Client: The site that interests me has a tryptophan on one of its helices. It belongs to a GyrI-like domain-containing protein from Bacillota, and I have a 64-residue minibinder against it.
Target sequence: MQVVYKDKFSVVGIVITGKWDELATKMRAAWKTFFDQSSAILNTIGDYAFDISLAEDNGVYTQLICKEVSNIEEIPPGMVAKEIPPQAYIYHRHEGDVRQIAESFGKMYAWAVSEGYTVLDLKIDYGYTAQGDETVHDLFLAIKEPGDGPLASARYSTLG
Starting binder: EEFELSPEFIEVLQDFNPALGKILAELQAKIKEFDLDSEEGKEKYENLMKVLRKILEDYRYYRF

Structure prediction before any mutation:
Amino acid sequence: MQVVYKDKFSVVGIVITGKWDELATKMRAAWKTFFDQSSAILNTIGDYAFDISLAEDNGVYTQLICKEVSNIEEIPPGMVAKEIPPQAYIYHRHEGDVRQIAESFGKMYAWAVSEGYTVLDLKIDYGYTAQGDETVHDLFLAIKEPGDGPLASARYSTLG
Amino acid sequence: EEFELSPEFIEVLQDFNPALGKILAELQAKIKEFDLDSEEGKEKYENLMKVLRKILEDYRYYRF
């Protein structure tokens, strides 16, 4: 486990919204649609797709399955472009079956609590392929940057 | 209407997913460590409760 910082990056893919019990079925269909159409995405970076949990509001989740792009141009029908903001994460490389990813995230959450980090809703699972036989995923769990409210206000001076 | 983190549920989870069951048990035990009379303690408690919910949601999400 380690804390890493990712700069902003651009992605193109399919947004899925729903409550948790609806989401598993919706995601299965969305992955099929995504990989059937993903060759139409221009300027892709990397060989793998992401499953990104963007937000949760009263039990309704917003997921984005997508590929990173170096440049946003014409977007395939049914897809959207998004920028994922600069963010601090807990990072862990998962090696094993995709069904065990919940265990890896569970360990990341436990480590966050033990180290005193506040977890955010943004969560990234990178490593999906159309074949579905992948055994390596890079997992990122967004956290508040270390520090309290007064230190947060000081950070905008380093950007300006 | 959401899952409650009962000792019985954690024991069942340990039979089917020992790694997550162990994690949930350890985190549940930490609930009493936070000073709920302080803002920092309240924030850490709320963060822990969010964490427990997220672990259970991930378990359901990544099931076949």
């Amino acid at each position: 486990m380690q804390v890493v910082y990712k700069d902003k990056f651009s992605v193109v893919g399919i947004v899925i919204t729903g409550k948790w019990d609806e989401l598993a079925t919706k995601m299965r269909a969305a992955w099929k649609t995504f990989f059937d159409q993903s060759s139409a995405i221009l300027n892709t970076i990397g060989d793998y797709a992401f499953d990104i949990s963007l937000a949760e509001d009263n039990g309704v989740y917003t997921q984005l399955i997508c590929k990173e792009v170096s440049n946003i141009e014409e977007i395939p029908p049914g897809m959207v472009a998004k920028e994922i903001p600069p963010q601090a994460y807990i990072y862990h490389r998962h090696e094993g079956d995709v069904r065990q990813i919940a265990e890896s995230f569970g360990k990341m959450y436990a480590w966050a609590v033990s180290e005193g980090y506040t977890v955010l809703d943004l969560k990234i699972d990178y490593g999906y392929t159309a074949q579905g036989d992948e055994t390596v995923h890079d997992l990122f769990l967004a956290i508040k940057e270390p520090g309290d409210g007064p230190l947060a206000s000081a950070r905008y001076s380093t950007l300006g | 209407e959401e899952f409650e983190l009962s000792p019985e549920f954690i024991e069942v989870l340990q039979d089917f997913n020992p790694a997550l069951g162990k994690i949930l048990a350890e985190l549940q035990a930490k609930i009493k460590e936070f000073d709920l009379d302080s803002e920092e303690g309240k924030e850490k408690y709320e963060n822990l409760m969010k964490v427990l919910r997220k672990i259970l949601e991930d378990y359901r999400y990544y099931r076949f």

Consultant: That is the target's W20. Every structure and binding effect here is computed, not measured. Mutations always refer to the binder, and the partners they contact are the target's.

Client: The first round is E57F/Y61F, in the binder's third helix. E57 meets target W20 and Y61, while the binder's own Y61 lies against W20, L23 and M27 and hydrogen-bonds to D51. How does this compare with the start?

Consultant: It probably underperforms, so the start remains the current lead. F57 adds contact with L23, but both positions lose their hydrogen bonds and F61 leaves W20. Neither mutation can be blamed individually.

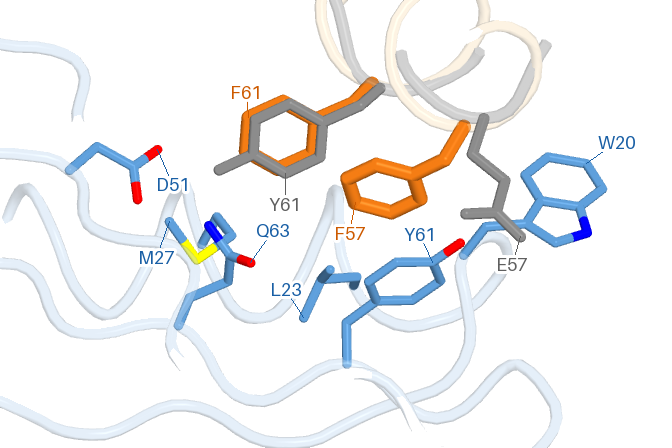
E57F/Y61F beside target W20, L23, M27 and D51, with old side chains gray, new ones orange and target residues blue. Throughout, dashed lines are the polar contacts of just the one model drawn; some don't hold up in repeat predictions, and the text doesn't count them.

Client: Does L20Q/L27Y/Y61K improve or worsen binding? In the second helix, L20 rests on A102 and E103, and L27 on A110 and V113.

Consultant: It is predicted to worsen it greatly. Q20 only grazes the target, Y27 finds no stable partner, and K61 trades the ring's packing for a salt bridge to D51. A charge pair probably cannot replace so much nonpolar contact.

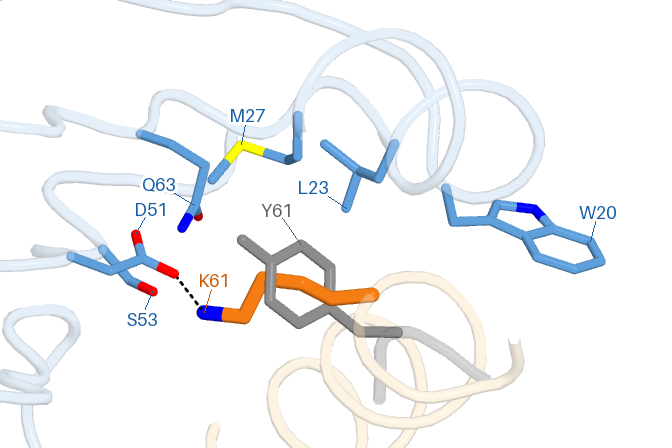
Y61K near target L23, M27 and D51.

Client: Is K54M/E57F/Y59F worth synthesizing for tighter binding? K54 touches Y109 and pairs with D121, E57 sits by W20, and Y59 brushes A102.

Consultant: Likely yes: predicted binding improves, and this becomes the current lead. M54 lies against Y109 and V119, F57 against target W20, L23 and Y61, and F59 stays peripheral. Binder D58 gains a hydrogen bond to Y109, and binder Y61 one to Q63. Covering hydrophobic surface plausibly outweighs the lost salt bridge, though the mutations share the credit.

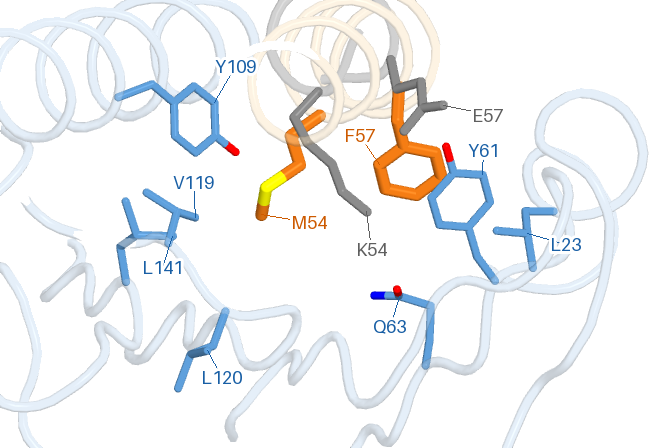
K54M and E57F among target L23, Y61, Y109 and V119.

Client: If I23T/M54G/R60Q were the only difference from the current lead, would binding stay the same? I23 covers G106 and K107, M54 covers Y109 and V119, and R60 leans on W20.

Consultant: No, it is expected to decrease. Q60 keeps W20, but T23 and G54 hardly reach the target, and binder D58 loses Y109. The smaller residues probably leave gaps, and glycine also tends to destabilize helices.

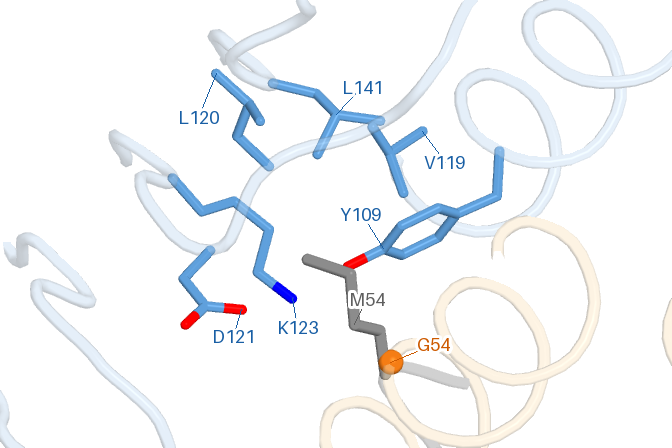
M54G beside target Y109, V119 and K123.

Client: Evaluate K50L/R60M. K50 runs along V119 and L120 and forms a salt bridge with D121; R60 touches W20.

Consultant: It probably falls far below the current lead. M60 still meets W20, while L50 merely skims the target's loop. That suggests this spot wants lysine's long chain and positive tip, although the mutations aren't separated.

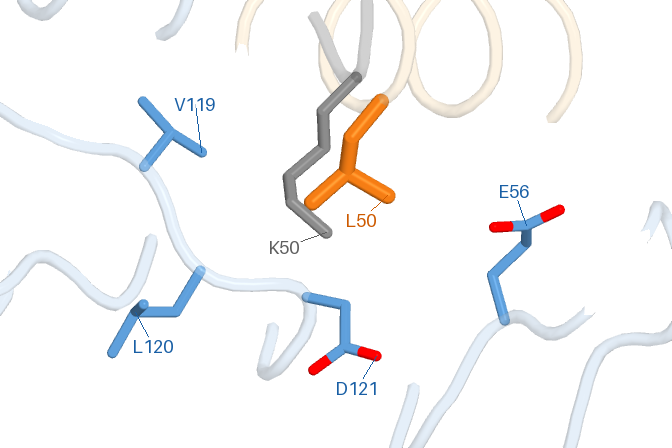
K50L beside target V119, L120 and D121.

Client: Would N47D/Y61L help or hurt? N47 hydrogen-bonds to the backbone of Y117 and V119 and touches T118. Binder Y61 now contacts L23 and M27 and bonds to D51 and Q63.

Consultant: It is predicted to hurt badly. D47 loses the backbone bonds, perhaps because aspartate lacks asparagine's hydrogen-bond donor. L61 retains only M27, so leucine seems a poor substitute for the ring.

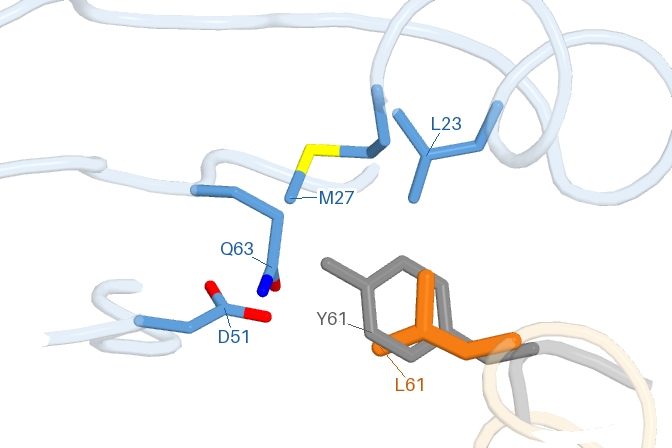
Y61L near target L23, M27, D51 and Q63.

Client: Is I23V/K50H/M54V worth making? These replace the residues on G106 and K107, on D121 and its loop, and on Y109 and V119, respectively.

Consultant: No, it probably binds much worse. V23 touches G106 and A110 but not K107, H50 offers D121 a hydrogen bond in place of the salt bridge, and V54 loses V119. Shorter reach may be the common problem.

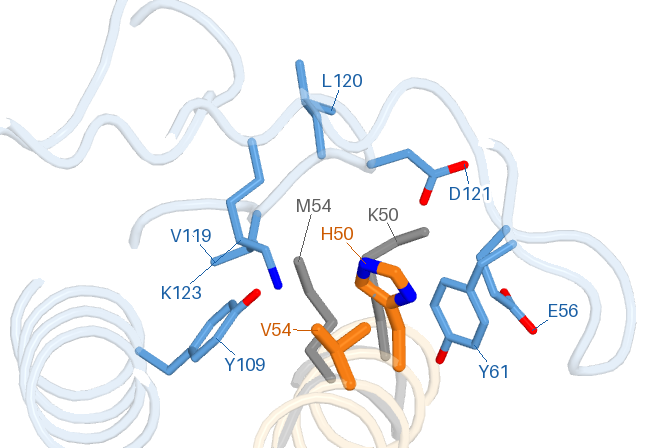
K50H and M54V beside target Y109, V119 and D121.

Client: Would binding hold with R53F/M54A/R60G? R53 only grazes target E56 and Y61, M54 rests on Y109 and V119, and R60 on W20.

Consultant: No, it is predicted to drop sharply. No reliable bound arrangement emerges, so contacts can't explain it. Trimming two interface side chains and putting glycine in a helix are plausible causes.

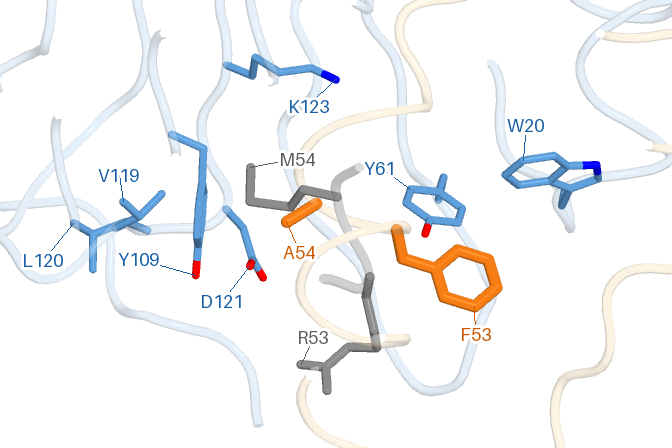
M54A and R53F with target Y61, Y109 and V119.

Client: How does N47L/Y61R compare with the current lead? N47 holds the backbone of Y117 and V119, and binder Y61 spans L23, M27, D51 and Q63.

Consultant: It probably does far worse. L47 touches T118 and V119, but its side chain cannot hydrogen-bond. R61 pairs with D51 and abandons L23 and M27, as lysine did. The nearby acid apparently doesn't make this a good place for a positive charge.

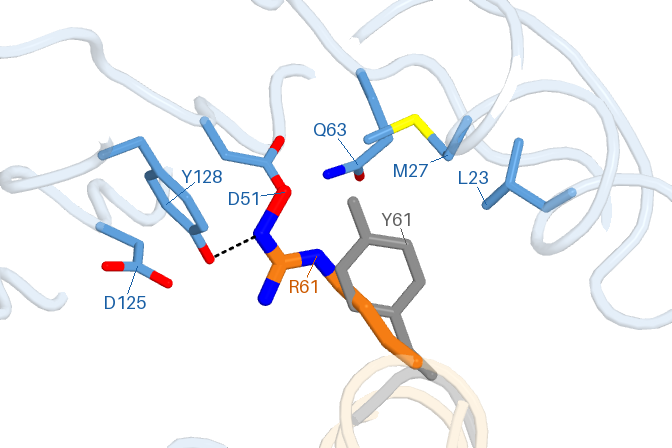
Y61R near target L23, M27 and D51.

Client: Does N47V/V51F/Y61I strengthen or weaken binding? Alongside those same two positions, it changes V51, which nestles among Y109, V113 and V119.

Consultant: It is expected to weaken it greatly, and the binder's placement becomes too uncertain to read contacts. Phenylalanine may crowd valine's niche, but the amide at 47 and ring at 61 disappear too.

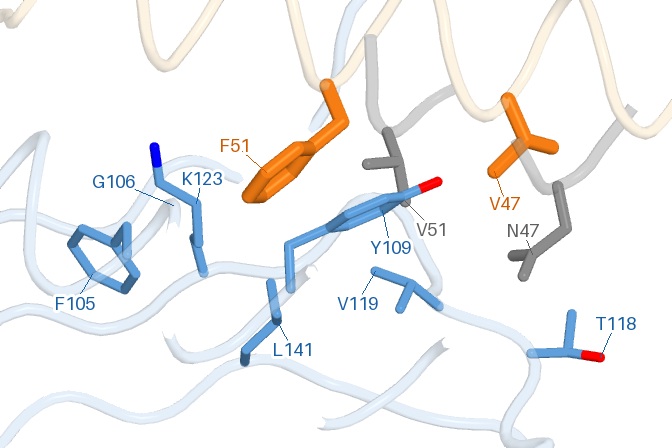
V51F and N47V near target Y109, T118 and V119.

Client: Should I synthesize I23P/F57M/Y62V? I23 covers G106 and K107, and F57 meets target W20, L23 and Y61. Y62 lies on I101, A102 and F105 and hydrogen-bonds to D125.

Consultant: No, it probably binds far worse. Again there is no dependable model of the complex. Proline may disrupt the second helix, and two aromatic rings are lost, but those are only inferences.

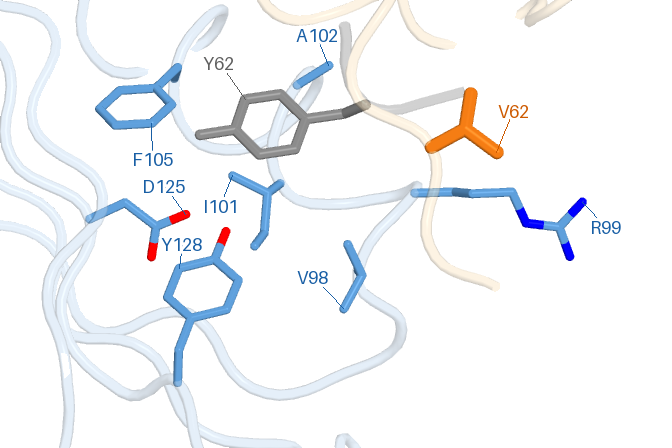
Y62V, laid onto the earlier design's pose, near target I101, A102, F105 and D125.

Client: Would I23E/F59Y/R63M leave binding unchanged? I23 sits over G106 and K107, while F59 and R63 just brush A102 and R99, respectively.

Consultant: No, a large decrease is predicted. Y59 and M63 remain marginal, E23 makes no lasting contact, and binder A19 and L20 each lose a partner. I suspect the glutamate, since a charge is poorly suited to lying over glycine's bare backbone.

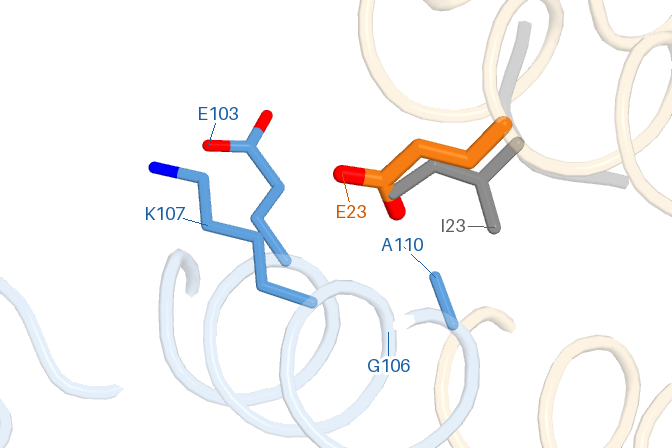
I23E near target E103, G106 and K107.

Client: Evaluate A19G/F64Q. A19, in the second helix, touches E103, and F64, at the binder's tail, grazes R28.

Consultant: It probably outperforms the current lead, and takes its place. G19 scarcely touches E103, while Q64 settles against A24. Glutamine may suit this exposed edge better than a greasy ring, but such small contact changes don't really explain the gain.

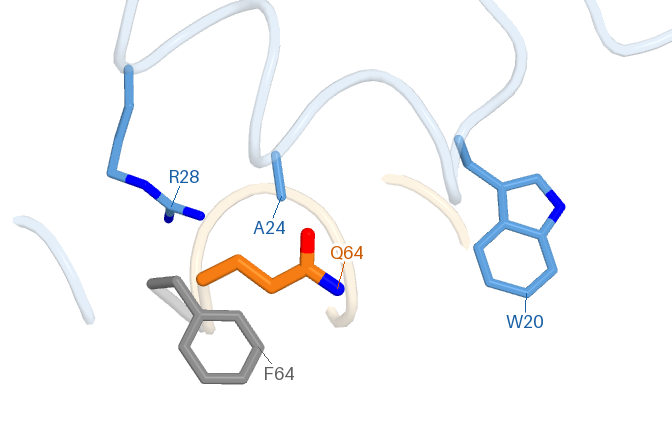
F64Q near target W20, A24 and R28.

Client: Does E4K/Y61F/R63K improve or worsen things? E4 and R63 have no regular partners, and binder Y61 contacts L23 and M27 and bonds to D51 and Q63.

Consultant: Neither; the prediction looks neutral, so the current lead stays. Neither lysine engages the target. F61 keeps L23 and M27 without the hydrogen bonds, suggesting that here the ring matters more than its hydroxyl.

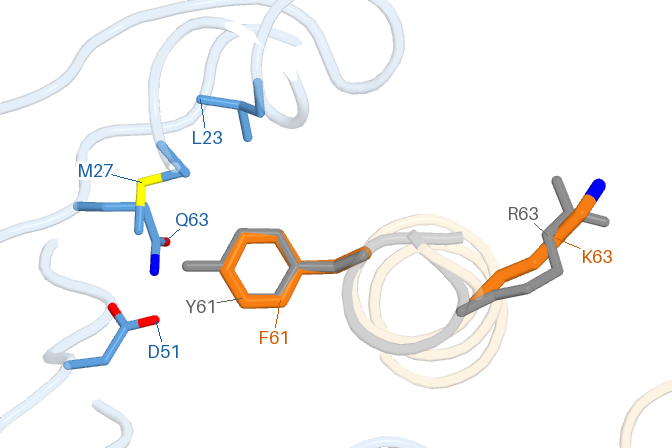
Y61F, from a variant also carrying R63K, near target L23, M27, D51 and Q63.

Client: Is V51I/Y61F/R63K worth making? It repeats two of those mutations and changes V51, which touches Y109, V113 and V119.

Consultant: Probably not; predicted binding looks unchanged. I51 keeps Y109 and V119 but loses V113, which binder K30 picks up, and binder M54 loses V119. F61 behaves as before and K63 grazes R99. The niche seems to tolerate a slightly larger aliphatic residue without rewarding it.

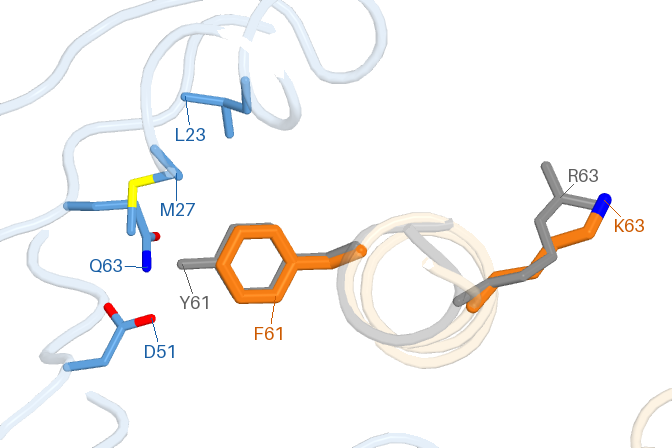
Y61F, with R63K in the same variant, beside target L23, M27, D51 and Q63.

Client: With N17Y/M54A/Y62E, would binding stay the same? N17, in a loop, brushes A102 and E103. M54 contacts Y109, V119 and K123, and Y62 covers I101, A102 and F105 and bonds to D125.

Consultant: No, it is expected to fall steeply. Y17 has no consistent partner and A54 keeps only Y109. E62 touches R99 and bonds to the backbone of I101 and A102, but gives up F105 and D125. Lost hydrophobic packing is the likely cost.

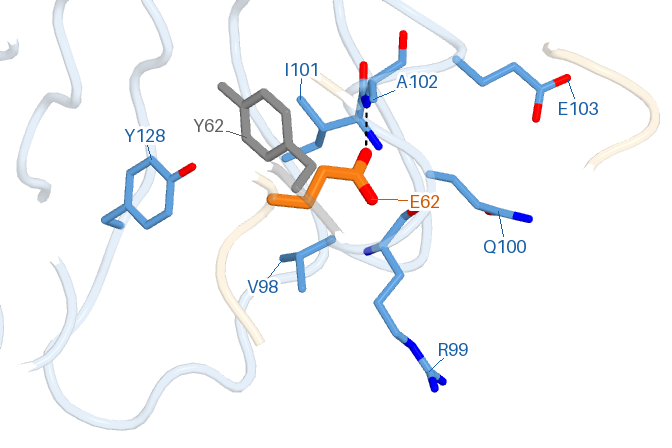
Y62E near target R99, I101 and A102.

Client: Which design comes out best overall?

Consultant: The one carrying K54M/E57F/Y59F and A19G/F64Q. It is predicted to bind better than the start, and its interface is modelled with confidence.
Final binder: EEFELSPEFIEVLQDFNPGLGKILAELQAKIKEFDLDSEEGKEKYENLMKVLRMILFDFRYYRQ

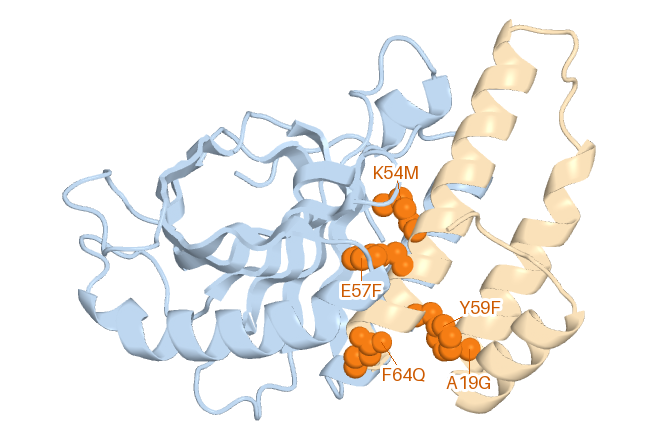
The final complex, with the target pale blue, the binder pale orange and side chains that differ from the start as orange spheres.

Client: What does this target want from a binder?

Consultant: The predictions favor hydrophobic coverage with a few precise polar anchors, though every round combined mutations, so individual roles are inferred. In the binder's second helix, keep aliphatic L20, I23 and L27 along the target helix from A102 to V113. In the third, they favor valine or isoleucine at 51 and methionine at 54 over Y109 and V119. They also favor aromatic rings: F57 by W20, tyrosine or possibly phenylalanine at 61 on L23 and M27, and Y62 by F105.

The favored anchors are N47 on the backbone of Y117 and V119, and K50 on D121. Binder D58 also bonds to Y109 and K123, but was never varied. Avoid charges at binder positions 23, 61 and 62, small residues at 54, proline within the helices, and swapping the anchors for greasy side chains.